The target is urease subunit gamma from Corynebacterium glutamicum.

Target sequence: MHITPREQEKLMIVVAADLARRRKDRGLKLNHPEAVALITYELIEGARDGRTVADLMSWGSTILTRDDVLEGIPEMIPDIQVEATFDDGTKLVTVHNPIR

Starting antibody Fv, numbered sequentially along each chain: VH: QVQLVQSGAEVKKPGASVKVSCKASGYTFTKYVMNWVRQAPRQGLEWMGMISTNGKEARYAQKFKDRVTMTRDTSTSTVYMELSSLRSEDTAVYYCARLNTESTFIVALDYWGQGTLVTVSS VL: DIVMTQTPLSLSVTPGQPASISCRSSESLLIGLGLNSLYWYLHKPGQPPQLLIYLGSNRASGVPDRFSGSGSGTDFTLKISRVEAEDVGVYYCMQTLELPFTFGGGTKVEIK

Co-folded model of the target and the binder:
Amino acid sequence: MHITPREQEKLMIVVAADLARRRKDRGLKLNHPEAVALITYELIEGARDGRTVADLMSWGSTILTRDDVLEGIPEMIPDIQVEATFDDGTKLVTVHNPIR
Amino acid sequence: QVQLVQSGAEVKKPGASVKVSCKASGYTFTKYVMNWVRQAPRQGLEWMGMISTNGKEARYAQKFKDRVTMTRDTSTSTVYMELSSLRSEDTAVYYCARLNTESTFIVALDYWGQGTLVTVSS
Amino acid sequence: DIVMTQTPLSLSVTPGQPASISCRSSESLLIGLGLNSLYWYLHKPGQPPQLLIYLGSNRASGVPDRFSGSGSGTDFTLKISRVEAEDVGVYYCMQTLELPFTFGGGTKVEIK
Repeated sequence: MHITPREQEKLMIVVAADLARRRKDRGLKLNHPEAVALITYELIEGARDGRTVADLMSWGSTILTRDDVLEGIPEMIPDIQVEATFDDGTKLVTVHNPIR
Repeated sequence: QVQLVQSGAEVKKPGASVKVSCKASGYTFTKYVMNWVRQAPRQGLEWMGMISTNGKEARYAQKFKDRVTMTRDTSTSTVYMELSSLRSEDTAVYYCARLNTESTFIVALDYWGQGTLVTVSS
Repeated sequence: DIVMTQTPLSLSVTPGQPASISCRSSESLLIGLGLNSLYWYLHKPGQPPQLLIYLGSNRASGVPDRFSGSGSGTDFTLKISRVEAEDVGVYYCMQTLELPFTFGGGTKVEIK
């Protein structure tokens, strides 16, 4: 079975987000790819759950705080942009300053 | 085409300060964190710090924390690095470098300025 | 701080012959899924550093396929399958897993 590069990236994000969630639940601070993957995954799932773009853009900045991540990570992530599938099509979700 | 154009070479005496500029073009300036890296003669590359996209926060390597200030000016698409209390050991080529975080896993310095030679001598 | 150790310090290579550069980190750079927060740069004379390899093994855009990166965790290798005159310069590995970002000491590649 062959997986496209786009499908591969999505699988990697899901796995990375799962691992990031487990590390966060253990009280460990997240590194850059862990933080991005976790927020990205939550936004993708929120779209599938029927949440609106506006809701996700607001809520997306509450998923992780500065205390959840290593030093410098918030400054490295000025925004997160996710193409997510909603009931009425694929839309872009942009979360500015996602880690506050 | 991404370009980072730095200010010209400088000669300074010990105890002085230097301020190096880096003007960006060819991309959305406010989307990328900017870094400064230096290279002393016959030495390797050394990361000095970074300035956030909005210019409100900087992170510095501990070695430079008390002597370096990094700022950015969105209106001119320019970042600055100022190093004070210069010593002869600060003689180096100073580079600005853009932080690429466009994909989930990449954290890389993808485009660099041409470098600015700062010479500190008595 | 994560210490990056490169070997050798210099290589003198006959054109068309392979070259191999080693980089070792004091801590694991693994971020999962076969990816490592490890980057390779070439600093040619008179030019700024150029990104060659990202995430341990991926060639940057425009980089010839004679360059390859391998390794995982703490041990990484950059290979040039056939060295050409244009490959002369100093090669650096860099980690961005955590601040401060740190570089290896460099490997100078020359043509003999």

All structures and binding outcomes here are predicted from models of the complex rather than measured.

The first mutant, light-chain G32I + T96S, is a better predicted binder than the starting Fv. Light-chain Gly32, in CDR-L1, makes no consistent contact, whereas isoleucine rests against Met12 and Ala16 on a target helix. Neighboring light-chain Leu33 gives up target Met12 and Val15. Position 96, in CDR-L3, has no lasting contact as threonine or serine, so the new hydrophobic packing is the likelier explanation, although neither change is tested alone. This mutant becomes the parent sequence.

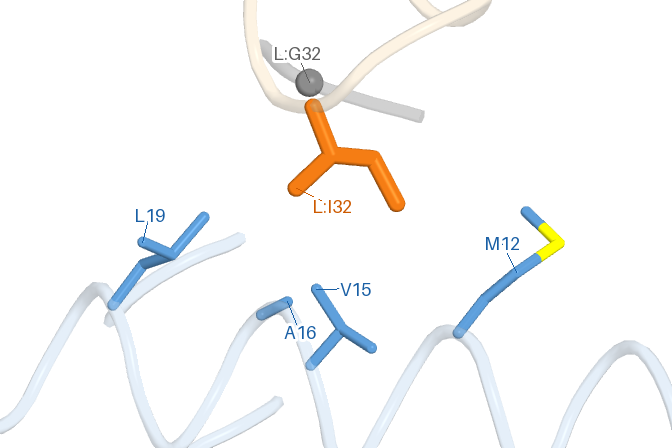
Light-chain G32I beside target Met12, Val15 and Ala16, with the old residue in gray, the new side chain in orange and target residues in blue. Dashes in these pictures mark polar contacts in a single prediction; some don't hold up in repeat predictions, and the text doesn't count them.

With heavy-chain V33A + E102P + A108S, predicted affinity falls. Val33 in CDR-H1 grazes target Glu75 and Met76, and the shorter alanine reaches only Glu75. The two CDR-H3 positions engage the target neither before nor after. Lost bulk or a loop constrained by proline could be responsible. The parent sequence is kept.

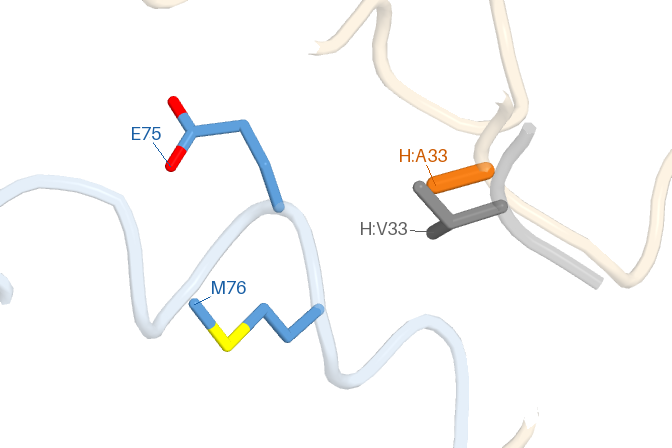
Heavy-chain V33A near target Glu75 and Met76.

Combining heavy-chain M50S with light-chain L99Y + F101I makes predicted binding much weaker. All three original side chains, from CDR-H2 and CDR-L3, gather around target Met76. Tyrosine still meets it, along with target Gly72, but serine and isoleucine lose contact. Heavy-chain Arg59 also switches its salt bridge from target Glu75 to Glu71. The changes probably dismantle a hydrophobic pocket for the methionine, and none is retained.

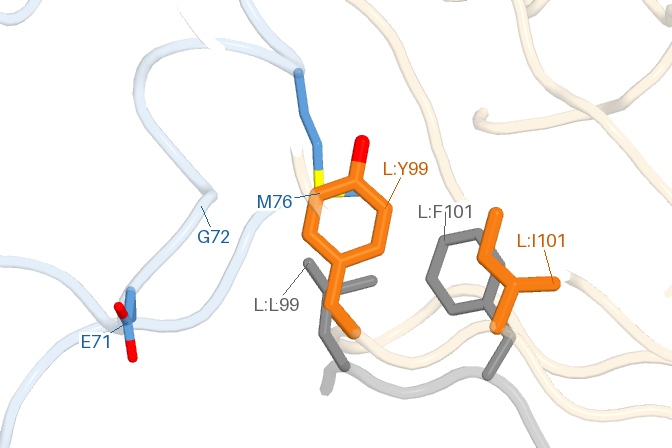
Light-chain L99Y + F101I with target Glu71, Gly72 and Met76.

Light-chain L99N, on its own, has a strongly negative predicted effect. Leucine lies against target Met76, while asparagine only skims Glu71, Gly72 and Met76. Heavy-chain Val33 and Val107 pick up contact with that methionine without making good the loss. A polar amide appears to be a poor partner for this nonpolar side chain, and Leu99 stays.

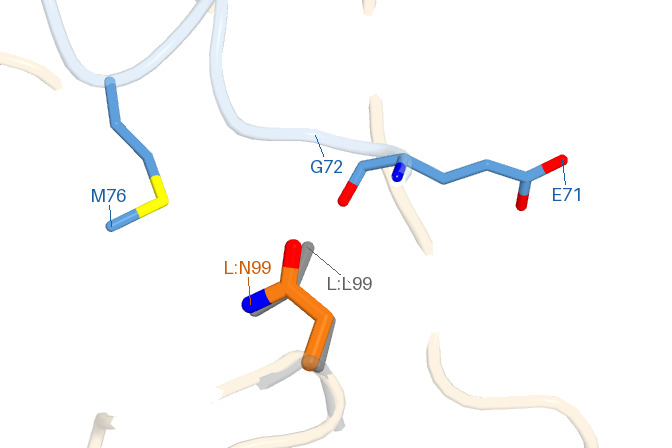
Light-chain L99N with target Glu71, Gly72 and Met76.

The heavy-chain E57F mutant is inferior by the score. Glu57 in CDR-H2 sits against target Glu75, and phenylalanine preserves that contact while removing the pairing of negative charges. This patch also includes target Arg66 and heavy-chain Arg59, however, and a wholly nonpolar ring may suit such charged surroundings poorly. The parent sequence keeps its glutamate.

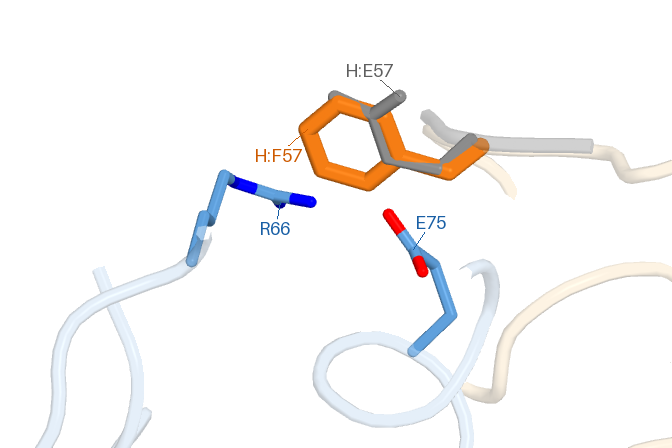
Heavy-chain E57F beside target Arg66 and Glu75.

Heavy-chain T104I, in CDR-H3, gives a poorer predicted binder. Threonine contacts target Ile13, Val36 and Ala37. Isoleucine keeps these and also reaches Glu9, while heavy-chain Phe105 loses target Ile13. Broader contact need not help: the change removes a hydroxyl and places hydrocarbon beside a charged residue, which may explain the cost. Thr104 remains.

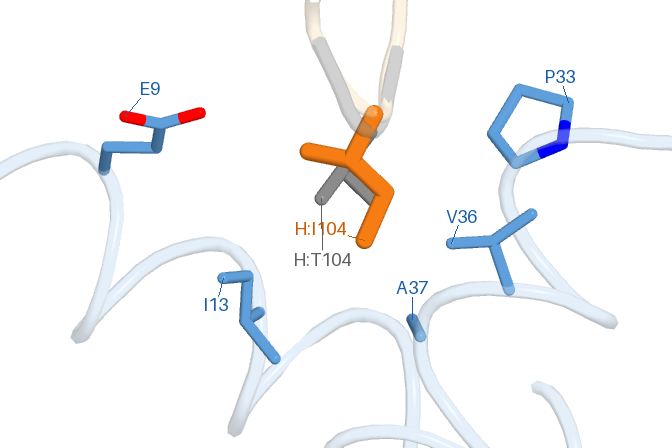
Heavy-chain T104I among target Glu9, Ile13, Val36 and Ala37.

Heavy-chain V33A + I106T together with light-chain G34L leaves predicted binding about the same. Alanine again loses the faint touch on target Met76, heavy-chain position 106 brushes target His32 as either residue, and light-chain position 34 stays out of contact. Heavy-chain Met50 shifts from target Gly72 and Met76 to Glu75. The changes may be neutral or may cancel, and the parent sequence stands.

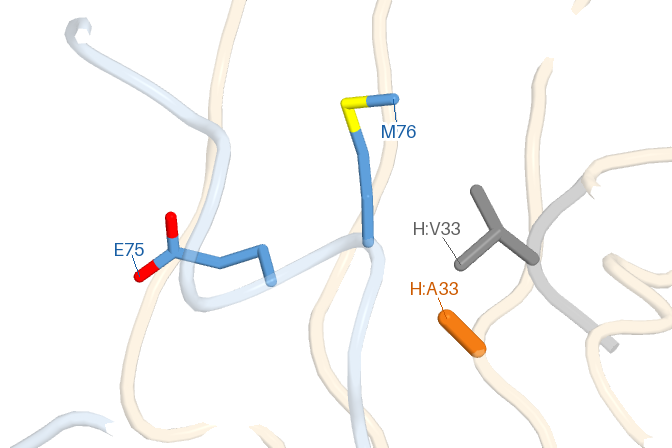
Heavy-chain V33A with target Glu75 and Met76.

For heavy-chain I106T + A108S with light-chain G34L, predicted affinity rises slightly. None of these residues gains a contact of its own. Nearby, heavy-chain Thr104 leaves target Val36 and Ala37 to form a hydrogen bond with Glu9, and light-chain Ile32 extends its packing to target Val15. The benefit may therefore come from how the loops sit, with no single change identifiable as the cause. All three enter the parent sequence.

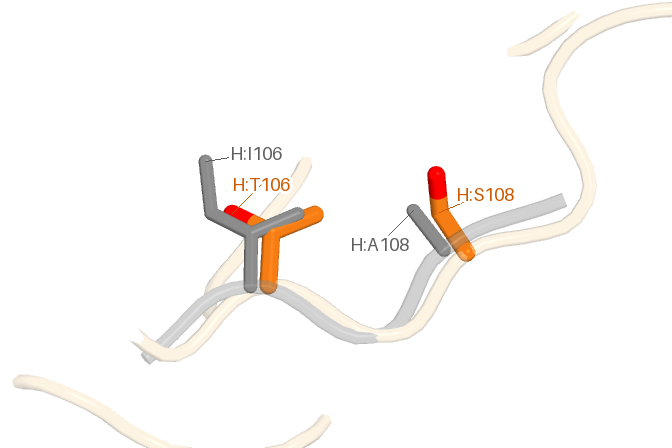
Heavy-chain I106T + A108S, with no target residue near enough to be drawn.

The predicted effect of heavy-chain E57F + T104I is negative. Phenylalanine again lies against target Glu75. Isoleucine meets target Ile13, Val36 and Thr40 but cannot supply threonine's hydrogen bond to Glu9. Each change is unfavorable alone in the earlier parent sequence, and the pair is likewise set aside.

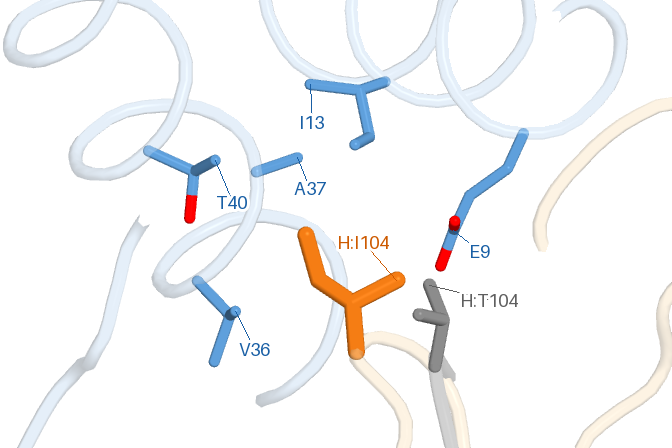
Heavy-chain T104I with target Glu9, Ile13, Val36 and Thr40.

Predicted binding is weaker when heavy-chain S52H accompanies light-chain L97S. In CDR-H2, histidine keeps serine's contact with target Glu75, forms a hydrogen bond to its backbone and reaches Pro78. In CDR-L3, serine trades leucine's packing against target Asn31 for a backbone hydrogen bond with His32. Meanwhile heavy-chain Met50 loses target Gly72 and Met76, and heavy-chain Thr53 loses Pro78. The new bonds apparently do not repay the lost packing, and both changes are dropped.

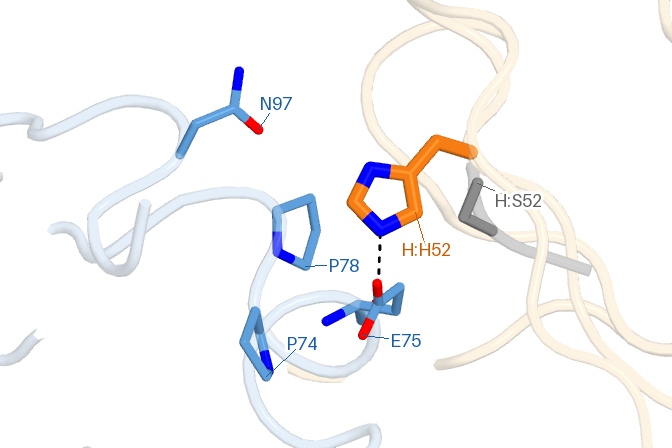
Heavy-chain S52H beside target Pro74, Glu75 and Pro78.

Heavy-chain E57Y with the light-chain reversion L34G leaves predicted affinity essentially unchanged. Tyrosine spans target Arg66 as well as Glu75, and light-chain position 34 still has no partner. The hydroxyl may make tyrosine more acceptable than phenylalanine in this charged patch, although the second change and the different parent sequence cloud the comparison. Neither change is adopted.

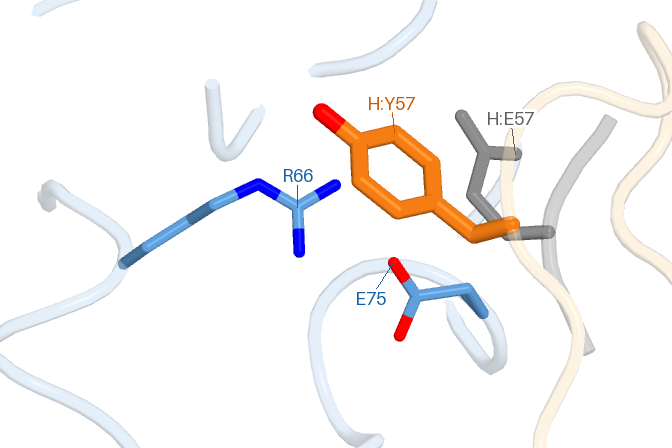
Heavy-chain E57Y beside target Arg66 and Glu75.

The heavy-chain T101H mutant is slightly superior by the score. Threonine in this CDR-H3 position contacts target His32, whereas histidine lies against Pro78 and forms a hydrogen bond with Asp79. Its ring offers both a flat face and a hydrogen-bond donor, which plausibly suits a proline next to a carboxylate. Heavy-chain Phe105 also gains target Val36 and Ala37, though heavy-chain Leu99 loses Met76. His101 joins the parent sequence.

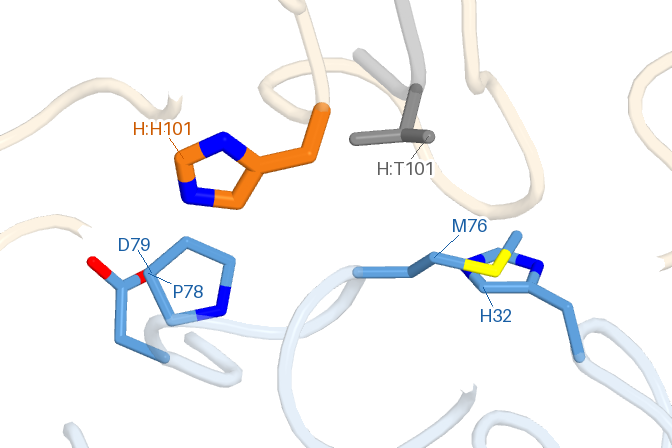
Heavy-chain T101H with target His32, Pro78 and Asp79.

Light-chain I31V + L33I + E98S yields a far poorer predicted binder. Valine retains the contact with target Pro33, and position 98 remains at the fringe of target Leu70, but isoleucine at 33 loses leucine's contact with target Met12. Across the interface, the hydrogen bonds from heavy-chain His101 and Thr104 to target Asp79 and Glu9 disappear. These modest changes may together shift how the Fv sits, and they are not kept.

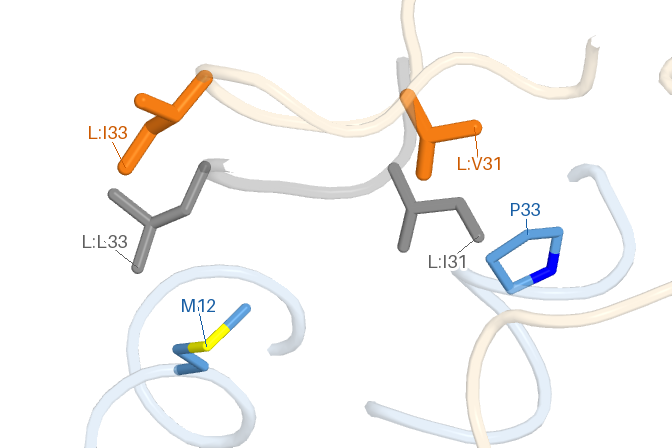
Light-chain I31V + L33I near target Met12 and Pro33.

On making the heavy-chain reversion T106I, predicted affinity falls. Threonine only brushes target His32 and isoleucine has no regular contact, so direct packing explains little. However, heavy-chain Thr104 loses its bond to target Glu9, and heavy-chain Phe105 loses Val36. This isolated change suggests that Thr106 helps position its CDR-H3 neighbors, and it is retained.

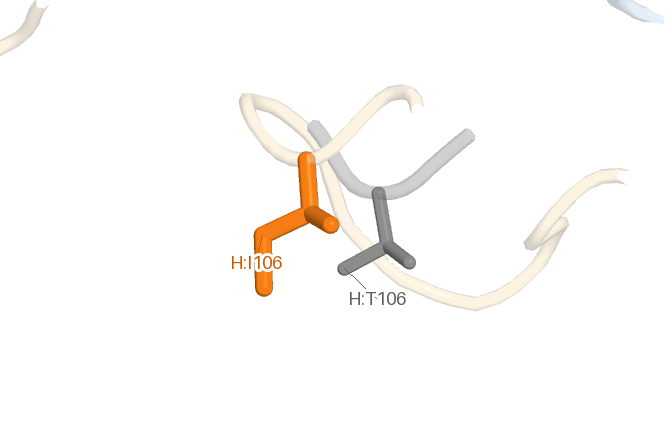
Heavy-chain T106I, with no target residue close enough to show.

Heavy-chain H101T + T104V + T106I is inferior by the score. Position 101 returns from target Pro78 and Asp79 to His32, which position 106 still only grazes. Valine at 104 exchanges the bond to target Glu9 for packing against Ile13, Val36 and Ala37. Losing both hydrogen bonds to acidic residues is a plausible cause, but valine's share is unknown. The parent sequence is unchanged.

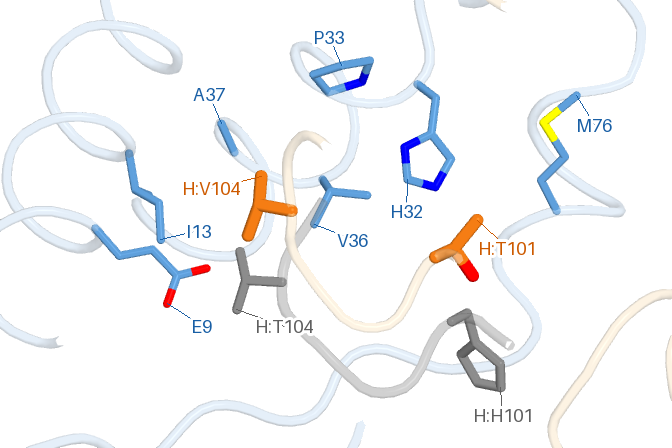
Heavy-chain H101T + T104V with target Glu9, Ile13, His32, Val36 and Ala37.

Pairing heavy-chain T104V with light-chain S96T makes predicted binding much weaker. Valine resembles threonine in shape but lacks its hydroxyl, and again settles on target Ile13, Val36 and Ala37 instead of bonding to Glu9. Light-chain position 96 loses a marginal contact with target Met76, and heavy-chain His101 loses its bond to Asp79. The result fits a preference for threonine at 104, although S96T may contribute. Neither change is carried forward.

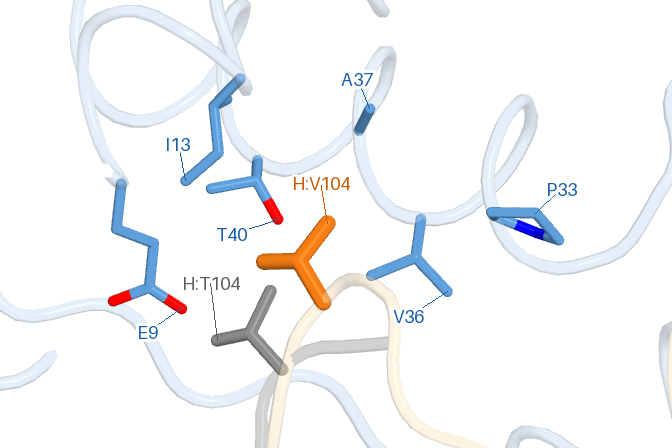
Heavy-chain T104V among target Glu9, Ile13, Val36 and Ala37.

The best design overall carries heavy-chain T101H + I106T + A108S and light-chain G32I + G34L + T96S. It is a far better predicted binder than the starting Fv, and its interface is modeled with moderate confidence.

Final sequence: VH: QVQLVQSGAEVKKPGASVKVSCKASGYTFTKYVMNWVRQAPRQGLEWMGMISTNGKEARYAQKFKDRVTMTRDTSTSTVYMELSSLRSEDTAVYYCARLNHESTFTVSLDYWGQGTLVTVSS VL: DIVMTQTPLSLSVTPGQPASISCRSSESLLIILLLNSLYWYLHKPGQPPQLLIYLGSNRASGVPDRFSGSGSGTDFTLKISRVEAEDVGVYYCMQSLELPFTFGGGTKVEIK

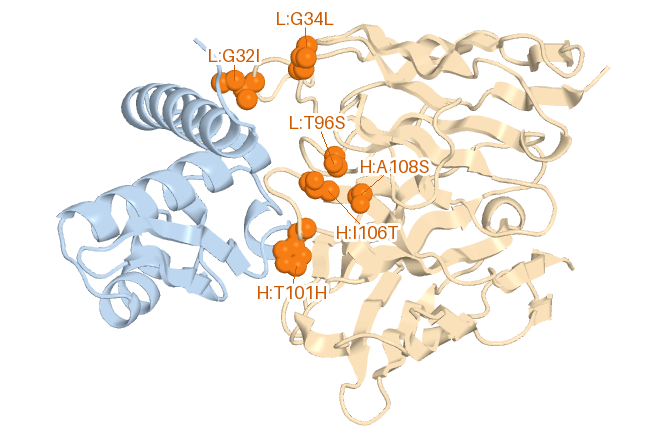
The final complex, with the target in pale blue, the binder in pale orange and side chains that differ from the start as orange spheres.

The predictions favor hydrophobic cover for two target methionines. Met76 is enclosed by heavy-chain Met50 and Val107 and light-chain Leu99 and Phe101, with the clearest evidence for the leucine. Met12 and its helix are covered by light-chain Ile32, Leu33 and Leu35. Alongside them, heavy-chain Phe105 supplies an aromatic surface for target Ile13, Pro33, Val36 and Ala37.

Around this nonpolar core, the models prefer polar partners for the target's acidic residues: heavy-chain His101 for Asp79, Thr104 for Glu9 and, though it is never varied, Arg59 for Glu75. Threonine is also favored at heavy-chain position 106, apparently as support for the loop.

The predictions argue against small or polar replacements in the Met76 pocket, purely hydrophobic side chains at heavy-chain position 104, and phenylalanine at heavy-chain position 57. They also caution against adding a local contact at the expense of packing or hydrogen bonds elsewhere in the interface.